Student: What catches my eye at this site is a lysine in a target loop, met by a tyrosine and two aspartates of the antibody. The target is a DUF995 domain-containing protein from Alphaproteobacteria, possibly just one domain of it.

Target sequence: MLKYLSLVLLFVSTTVFAESKIETEKLTKAEINSVLIDHTYPLGGKELKKSKGAMYFSSDGTLELIWEGKRGTGKWKAESKSRFCYSQTLWSGKECITLLRNKTDGGFIHVFEGQTRVLKEGAIEKGNKI

Starting antibody Fv: VH: QVQLLESGAELARPGASVKLSCKASGYTSTSNSRQWVRQRPGQGLEWIGAIYPRRDFLRYSQKFKGKATLTADTSSSTASMQLSSLASEDSAVYYCARNPNEMGYWGQGTSVTVSS VL: DIQMTQSPSSLSASLGGKVTITCKANQDVHDFVAWYQHKPGKGPRLLIYYADKLHSGISSRFSGSGSGRDYSFSISNLEPEDAATYYCLQYFTMQFTFGGGTKLEIK

Predicted starting complex, target first:
């Protein structure tokens, strides 16, 4: 299962977290804002075209969300140590994602409640793609 | 306040199965996930697995594959764990937890005793 | 699997004092370390998450630090209620792993 899970993150290449020596770097609050503001972030997938949903982040601290075809709105905020948090209308509760810079391969590592995904360079796309 | 209400103590014979439940209540539920942990007498905490119905996500510790089966009913906010083929080594206190802040909310624990 | 080596396994300290407990991972866990207090008859209580963040409602007498593979947890101004067993947890991978625990007595 663990080895299979690593391959699933893959596909494309993924021995990623189980065996790989991916070097990461934490983002500052300002860097998170730079990555997210006026960008669309994939949810439930590694890229927008193959994901279950997405979030678009506005500079005023609001967001738009689509998840499995349903639309919602919400609020978000960057935090220290590579983390951002949000809440939105499709389900209750605050959720937080850790987003680490992938120094080895470019792009980012998405971490949410023990789930990791490799987001390649360009996976977080500029503009509102919802 | 989020509360996790676990089912009551279980007495079982070797080879039997038991099903433990964990119901969430409270106004400010922040996640639909459930994690399961056990503690055998005189031992530390062991992670069993997690179920995240909204994310279609289910994971087991390698040690507990085949021993534990996790399910969830989101309409009743209840997660369940079935323990099968019980042995004396499965006698323990079993906890459920939610994961809005890395397992910040825990049930009171359910005792399972397996005796011949 | 990631292993968390927690030390010491037990310790005794005086009221008003300070104690420090450590956990070392066998690989980088990227600050995904939490610290729990556990008393008999109760569910574990989350104190610190993400290496150094205080959980809501927890006293600032509790603190965490560390990075990479090496993590520490401290309690200052010890009170009688701090007698408990403390556990670290790595939650970076889906095979979450607890440390072996540290039993703290207050004398």
């Amino acid at each position: 299962m663990l080895k299979y899970l690593s391959l699933v993150l893959l596909f494309v290449s993924t021995t990623v977290f189980a065996e790989s020596k991916i070097e990461t770097e934490k983002l500052t609050k300002a860097e998170i804002n730079s990555v997210l503001i006026d960008h669309t972030y994939p949810l439930g997938g590694k890229e927008l075209k193959k994901s279950k949903g997405a979030m678009y982040f506005s500079s005023d601290g609001t967001l738009e969300l689509i998840w499995e075809g349903k639309r919602g709105t919400g609020k978000w905020k960057a935090e220290s140590k590579s983390r951002f948090c949000y809440s939105q209308t499709l389900w209750s509760g605050k959720e937080c994602i850790t987003l680490l810079r992938n120094k080895t391969d470019g792009g980012f590592i998405h971490v949410f409640e023990g789930q990791t995904r490799v987001l390649k360079e360009g996976a977080i796309e500029k503009g509102n793609k919802i | 306040q989020v509360q996790l209400l676990e089912s009551g103590a279980e007495l079982a014979r070797p080879g039997a199965s038991v099903k433990l439940s964990c119901k969430a209540s409270g106004y400010t539920s922040t996640s639909n996930s459930r994690q399961w942990v056990r503690q055998r007498p005189g031992q530390g905490l062991e992670w069993i697995g997690a179920i995240y119905p909204r994310r279609d996500f289910l994971r087991y510790s390698q040690k507990f594959k085949g021993k534990a089966t996790l399910t969830a009913d989101t309409s009743s906010s209840t997660a369940s764990m079935q323990l099968s083929s019980l042995a004396s080594e499965d006698s323990a206190v079993y906890y459920c937890a939610r994961n809005p802040n890395e397992m910040g909310y825990w049930g009171q624990g359910t005792s399972v005793t397996v005796s011949s | 699997d990631i292993q968390m080596t927690q030390s010491p396994s037990s310790l005794s300290a005086s009221l008003g004092g300070k104690v420090t407990i450590t956990c070392k991972a066998n690989q980088d866990v990227h600050d995904f370390v939490a610290w729990y207090q556990h008393k008999p008859g109760k569910g574990p209580r989350l104190l610190i998450y993400y290496a150094d963040k205080l959980h809501s409602g927890i006293s600032s007498r509790f603190s965490g630090s560390g990075s990479g593979r090496d993590y520490s947890f401290s309690i200052s101004n010890l009170e009688p209620e701090d007698a408990a067993t403390y556990y670290c947890l790595q939650y970076f991978t889906m095979q979450f792993t607890f440390g072996g625990g540290t039993k703290l007595e207050i004398k």

Tutor: That lysine is K81. Numbering runs sequentially along each chain. HC and LC mark the binder's heavy and light chains, and unmarked residues are the target's. Each step is compared with the parent, the best design so far. All structures and outcomes here are computed, so experiments could tell a different story.

Student: Take HC S29→G + LC Y50→I. The serine grazes S92, while the tyrosine packs against K81 and hydrogen-bonds with it. If I drop this pair, do I miss a better binder?

Tutor: No, predicted binding declines sharply, and no reliable pose emerges. Isoleucine may be a poor substitute for a flat ring against the lysine, though the glycine could also contribute.

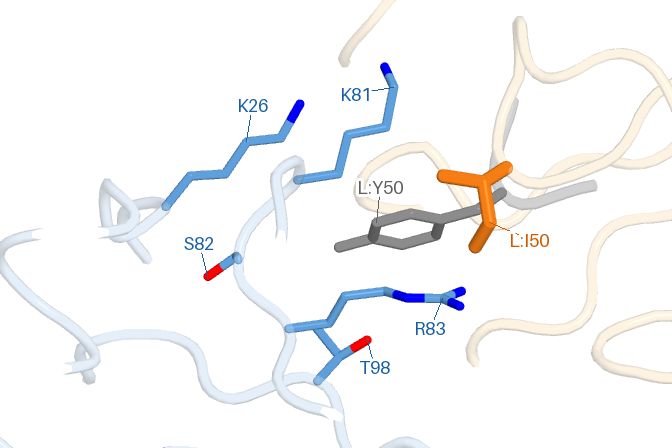
LC Y50→I near K81, R83 and T98, with the old side chain gray, the new one orange and target residues blue. Here and below, any dashes link polar atoms that lie close in one sampled model; only those that persist from model to model count as bonds in the text.

Student: In HC P100→V + LC H30→A, the proline brushes E113, and the histidine hydrogen-bonds to T24 and rests on L100. How does predicted affinity change?

Tutor: It rises, and this becomes the parent. Neither new residue makes much contact, but LC D28 now hydrogen-bonds to T24, and HC R55 to Y86. Removing either ring might let the loops settle differently.

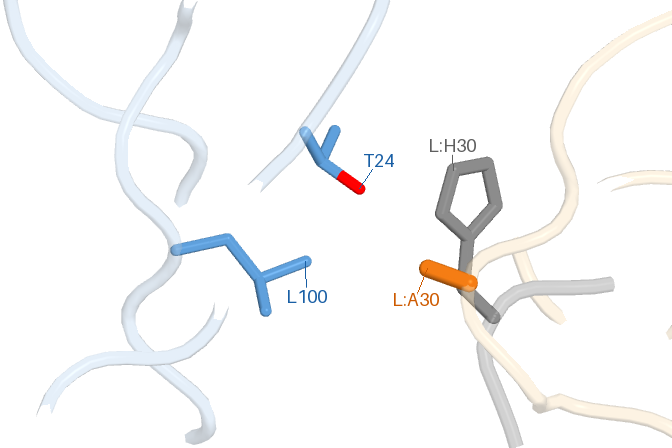
LC H30→A beside T24 and L100.

Student: LC M94 packs on G114, and their backbones share a hydrogen bond. Does LC M94→T strengthen binding?

Tutor: No, modelled binding weakens greatly. Threonine only skims G114, Q115 and T116, the backbone bond disappears, and LC F92 and LC T93 stop packing on T116. A short, branched side chain seems to unseat this loop.

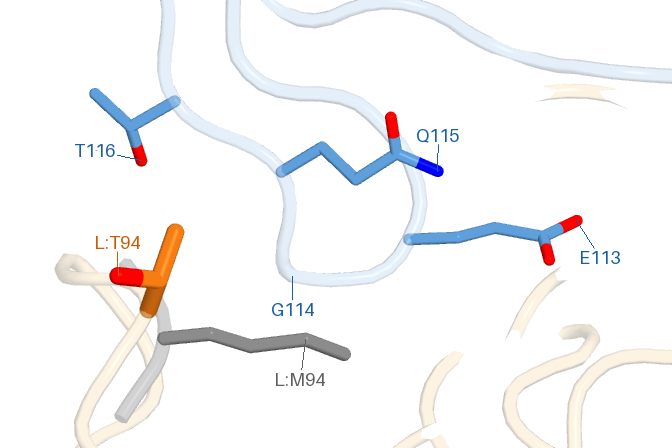
LC M94→T near E113, G114, Q115 and T116.

Student: With HC F57→E + LC T93→G, the old residues lie against Q115 and T116, respectively. Would skipping it cost me a better binder?

Tutor: No, expected binding falls steeply. The glutamate bonds to Q115 and pairs with R117, but the glycine has no lasting contact, the pose shifts, and HC R55 loses Y86 and E95. The new salt bridge apparently cannot offset that disruption.

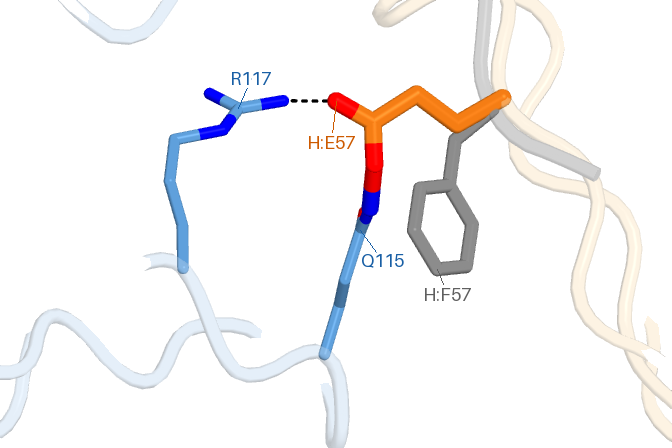
HC F57→E near Q115 and R117, with the old binder overlaid on the new pose.

Student: Consider LC D28→S + LC F96→K. The aspartate hydrogen-bonds to T24, and the phenylalanine covers G114. What happens to predicted affinity?

Tutor: It plunges, with no dependable pose to inspect. Putting a charge where a ring meets the target's backbone could be costly, but the two replacements cannot be separated.

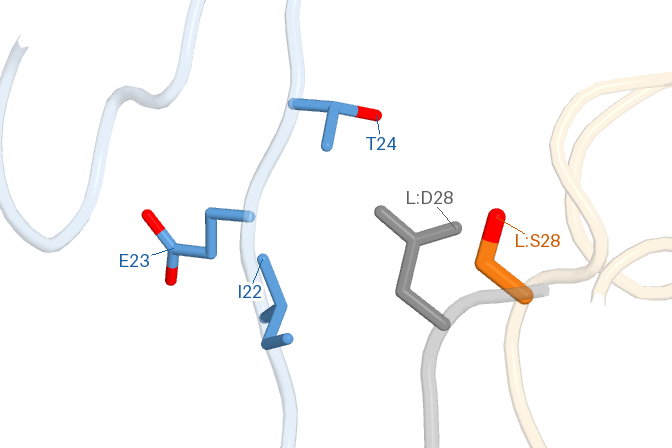
LC D28→S beside I22, E23 and T24.

Student: LC D28→W + LC Y50→I changes that same aspartate and the tyrosine on K81. Does it bind more strongly than the parent?

Tutor: No, it is predicted to bind far more weakly, again without a trustworthy pose. Both pairs containing this isoleucine fare badly, which casts suspicion on it without clearing the bulky tryptophan.

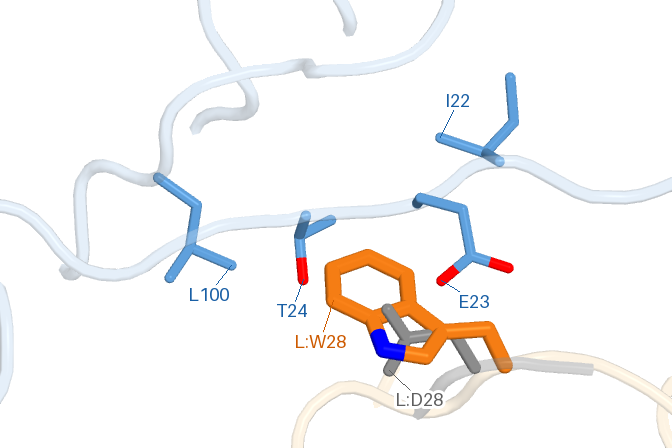
LC D28→W near I22, E23, T24 and L100, with the variant overlaid on the earlier design's pose.

Student: Suppose I set aside LC Y50→F, another replacement of the ring lying on K81. Am I overlooking a better binder?

Tutor: No, computed binding is about the same, so the parent stays. Phenylalanine still packs on K81 and hydrogen-bonds to it through its backbone. The ring seems to matter more than the hydroxyl here.

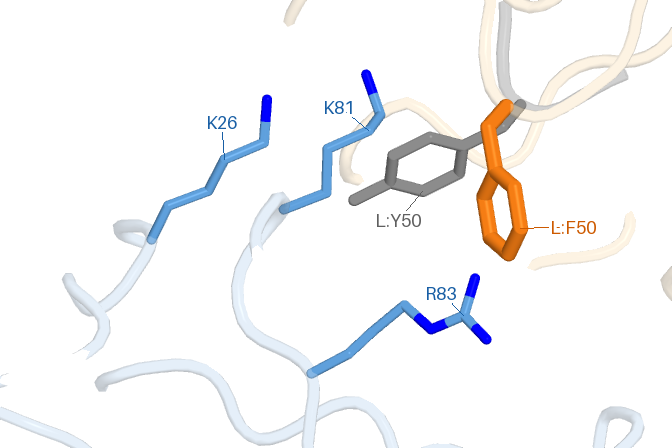
LC Y50→F near K26, K81 and R83.

Student: For LC D31→E + LC K53→R, the aspartate forms a salt bridge with K26, and the lysine lies against K81 despite their like charges. Where does predicted affinity go?

Tutor: It holds steady, and neither is kept. Glutamate reaches both K26 and K81, while arginine sits near the positive K81 and R83. Attraction and repulsion may cancel, or both changes may matter little.

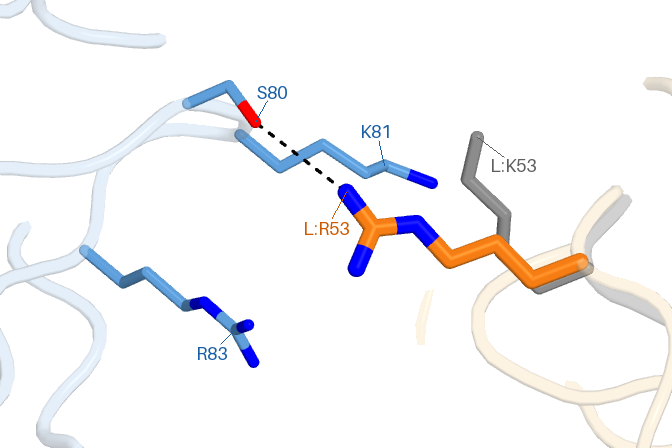
LC K53→R beside S80, K81 and R83.

Student: LC F92 packs on I109, V111 and T116, and LC T93 on T116. Does LC F92→L + LC T93→K tighten binding?

Tutor: No, predicted binding weakens. Both new residues make only glancing contact, the pose moves, and LC D28 lets go of T24. Leucine may be too small for this hydrophobic patch, though the lysine could share the blame.

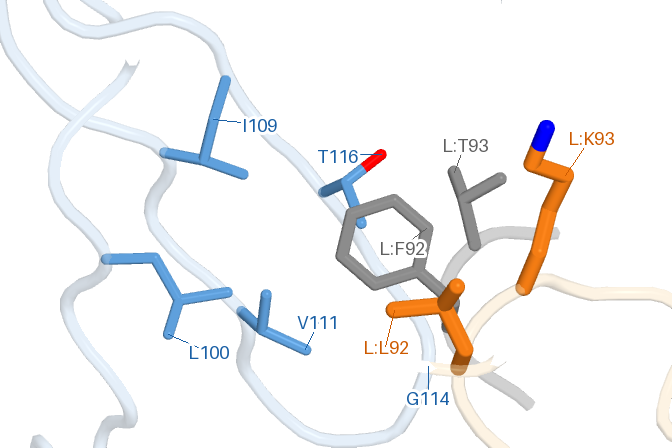
LC F92→L + LC T93→K near L100, I109, V111, G114 and T116.

Student: I'm tempted to drop HC R55→V + LC F32→K. The arginine lies on W67 and F112 and bonds to Y86 and E95; the phenylalanine rests on T98 and V111. Would I miss a better binder?

Tutor: No, modelled binding declines heavily. Lysine keeps the ring's partners and adds a hydrogen bond to T98, but valine scarcely reaches W67 and Q115. Losing the arginine's many contacts is a plausible cause, as is adding charge beside V111.

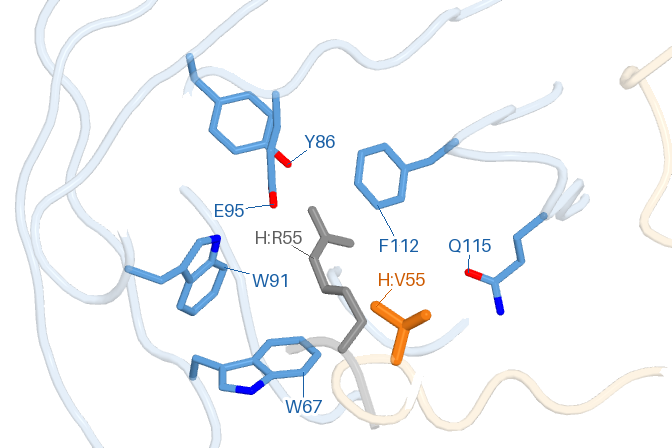
HC R55→V among W67, Y86, E95 and F112.

Student: And LC F32→N alone, changing that ring on T98 and V111? How does predicted affinity respond?

Tutor: It rises, giving a new parent. Asparagine trades the packing for a hydrogen bond to T98, while HC R54 settles on W67 and LC A30 on L100. A compact, neutral polar group probably suits the threonine's hydroxyl. LC D28 loses its T24 bonds, so those look dispensable.

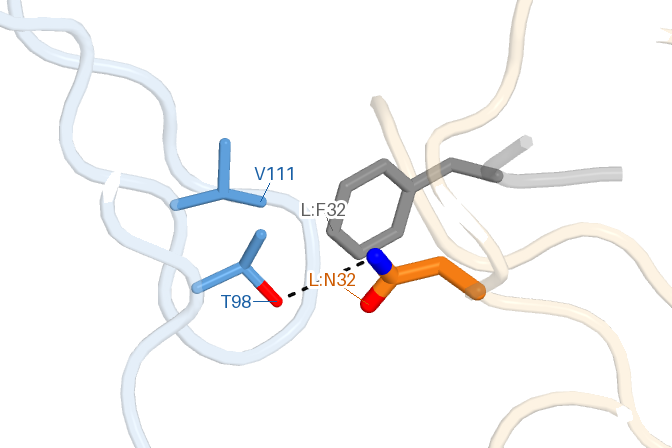
LC F32→N beside T98 and V111.

Student: LC Y50 now packs on K81 and R83 and hydrogen-bonds to K81 and T98; LC F96 lies on E113 and G114. Does LC Y50→W + LC F96→R bind more strongly?

Tutor: No, expected binding is far weaker, and no credible pose appears. Tryptophan may be too large, and this is another poor result with a positive charge at LC 96. Neither effect is isolated.

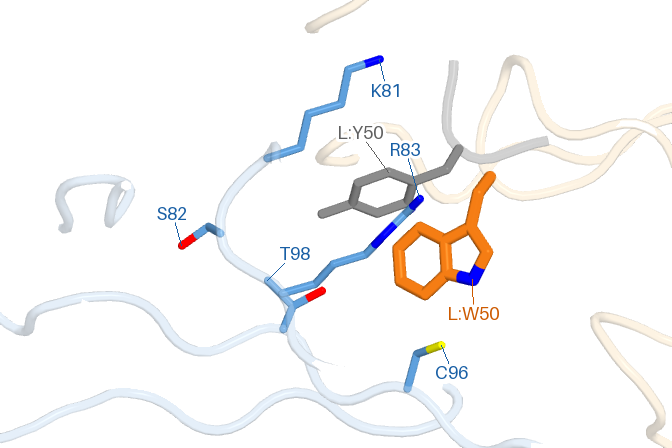
LC Y50→W near K81, R83 and T98.

Student: LC T93 only brushes G114 and T116 in this parent. If I leave out LC T93→S, do I lose a better binder?

Tutor: No, it is predicted to bind about equally, and threonine stays. Serine still grazes G114, so the missing methyl group seems to do little.

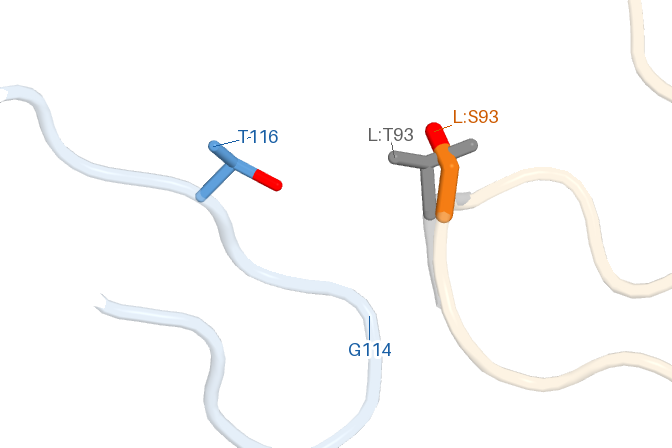
LC T93→S beside G114 and T116.

Student: In HC Y27→V + LC F92→Y, the tyrosine just touches S92, and the phenylalanine packs on L100 and V111. What is the effect on predicted affinity?

Tutor: It stays level, leaving the parent unchanged. Valine has no persistent contact, and the new tyrosine keeps both hydrophobic partners. Either ring appears to serve at LC 92.

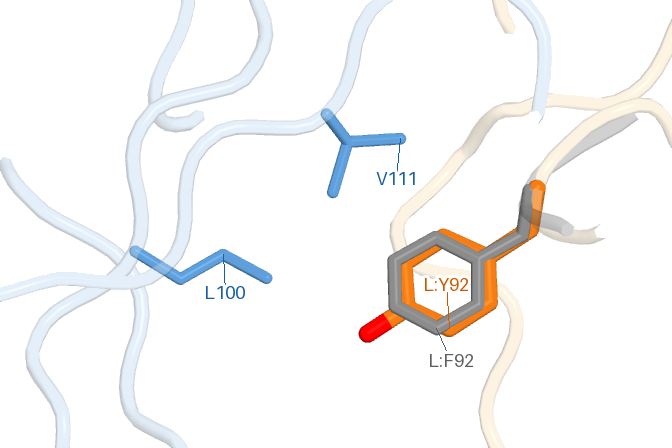
LC F92→Y beside L100 and V111.

Student: LC A30 rests on L100, and LC Y91 hydrogen-bonds to G114, backbone to backbone. Does LC A30→V + LC Y91→R improve binding?

Tutor: No, computed binding roughly matches the parent's, so neither carries forward. Valine adds packing on K26 and T98, and arginine preserves the backbone bond, which needs no particular side chain. The heavy chain loses bonds to E95, perhaps offsetting any gain.

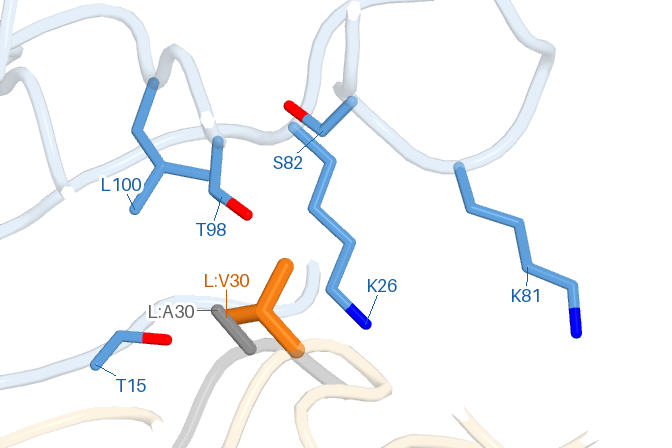
LC A30→V near K26, T98 and L100.

Student: In HC R55→Y + HC N101→D, the arginine pairs with E95 and packs on F112, while the asparagine grazes K94. Would discarding this mean missing a better binder?

Tutor: Yes, keep it; predicted binding improves. Tyrosine packs on L43, W67 and F112 and hydrogen-bonds to E95. Aspartate forms a salt bridge with R83 and a backbone hydrogen bond to E113, despite lying near that like charge. Fuller packing and the new charge pair could each explain the gain.

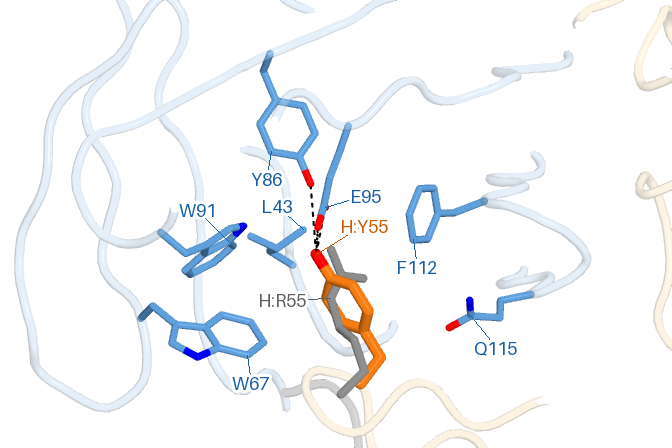
HC R55→Y among L43, W67, E95 and F112.

Student: Which design is best overall?

Tutor: That one, carrying HC R55→Y + HC P100→V + HC N101→D + LC H30→A + LC F32→N. It has a confidently modelled interface and is predicted to bind far better than the start.

Final sequence: VH: QVQLLESGAELARPGASVKLSCKASGYTSTSNSRQWVRQRPGQGLEWIGAIYPRYDFLRYSQKFKGKATLTADTSSSTASMQLSSLASEDSAVYYCARNVDEMGYWGQGTSVTVSS VL: DIQMTQSPSSLSASLGGKVTITCKANQDVADNVAWYQHKPGKGPRLLIYYADKLHSGISSRFSGSGSGRDYSFSISNLEPEDAATYYCLQYFTMQFTFGGGTKLEIK

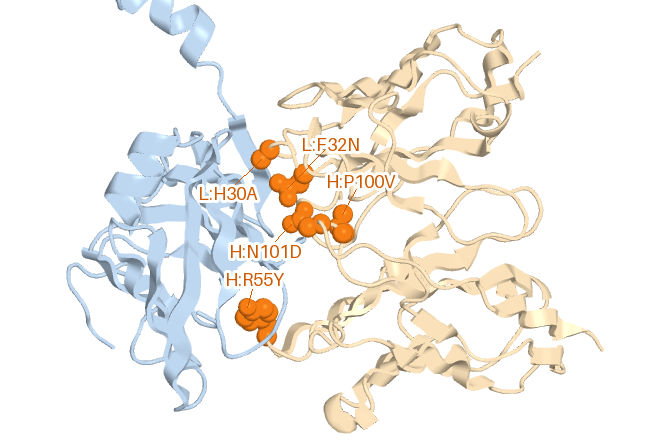
The whole final complex, with the target pale blue, the binder pale orange and side chains that differ from the start as orange spheres.

Student: So what does this target want from a binder?

Tutor: Around K81 and R83, the predictions favor tyrosine or phenylalanine at LC 50, with acidic residues nearby at LC 31, LC 52 and HC 101. T98 suits a small, neutral hydrogen-bonding partner at LC 32. The L100 and V111 patch takes a ring at LC 92, with alanine or valine at LC 30.

The E113 to Q115 stretch is best served by keeping LC M94, LC F96, HC Y52 and HC F57, along with the backbone bond from LC 91. At HC 55, the predictions favor a large side chain such as tyrosine, able to cover W67 and F112 while bonding to E95.

The clearest thing to avoid is threonine at LC 94. On the evidence of paired replacements only, also be wary of isoleucine or tryptophan at LC 50, positive charge at LC 96, valine at HC 55, and giving up the rings at HC 57 or LC 92.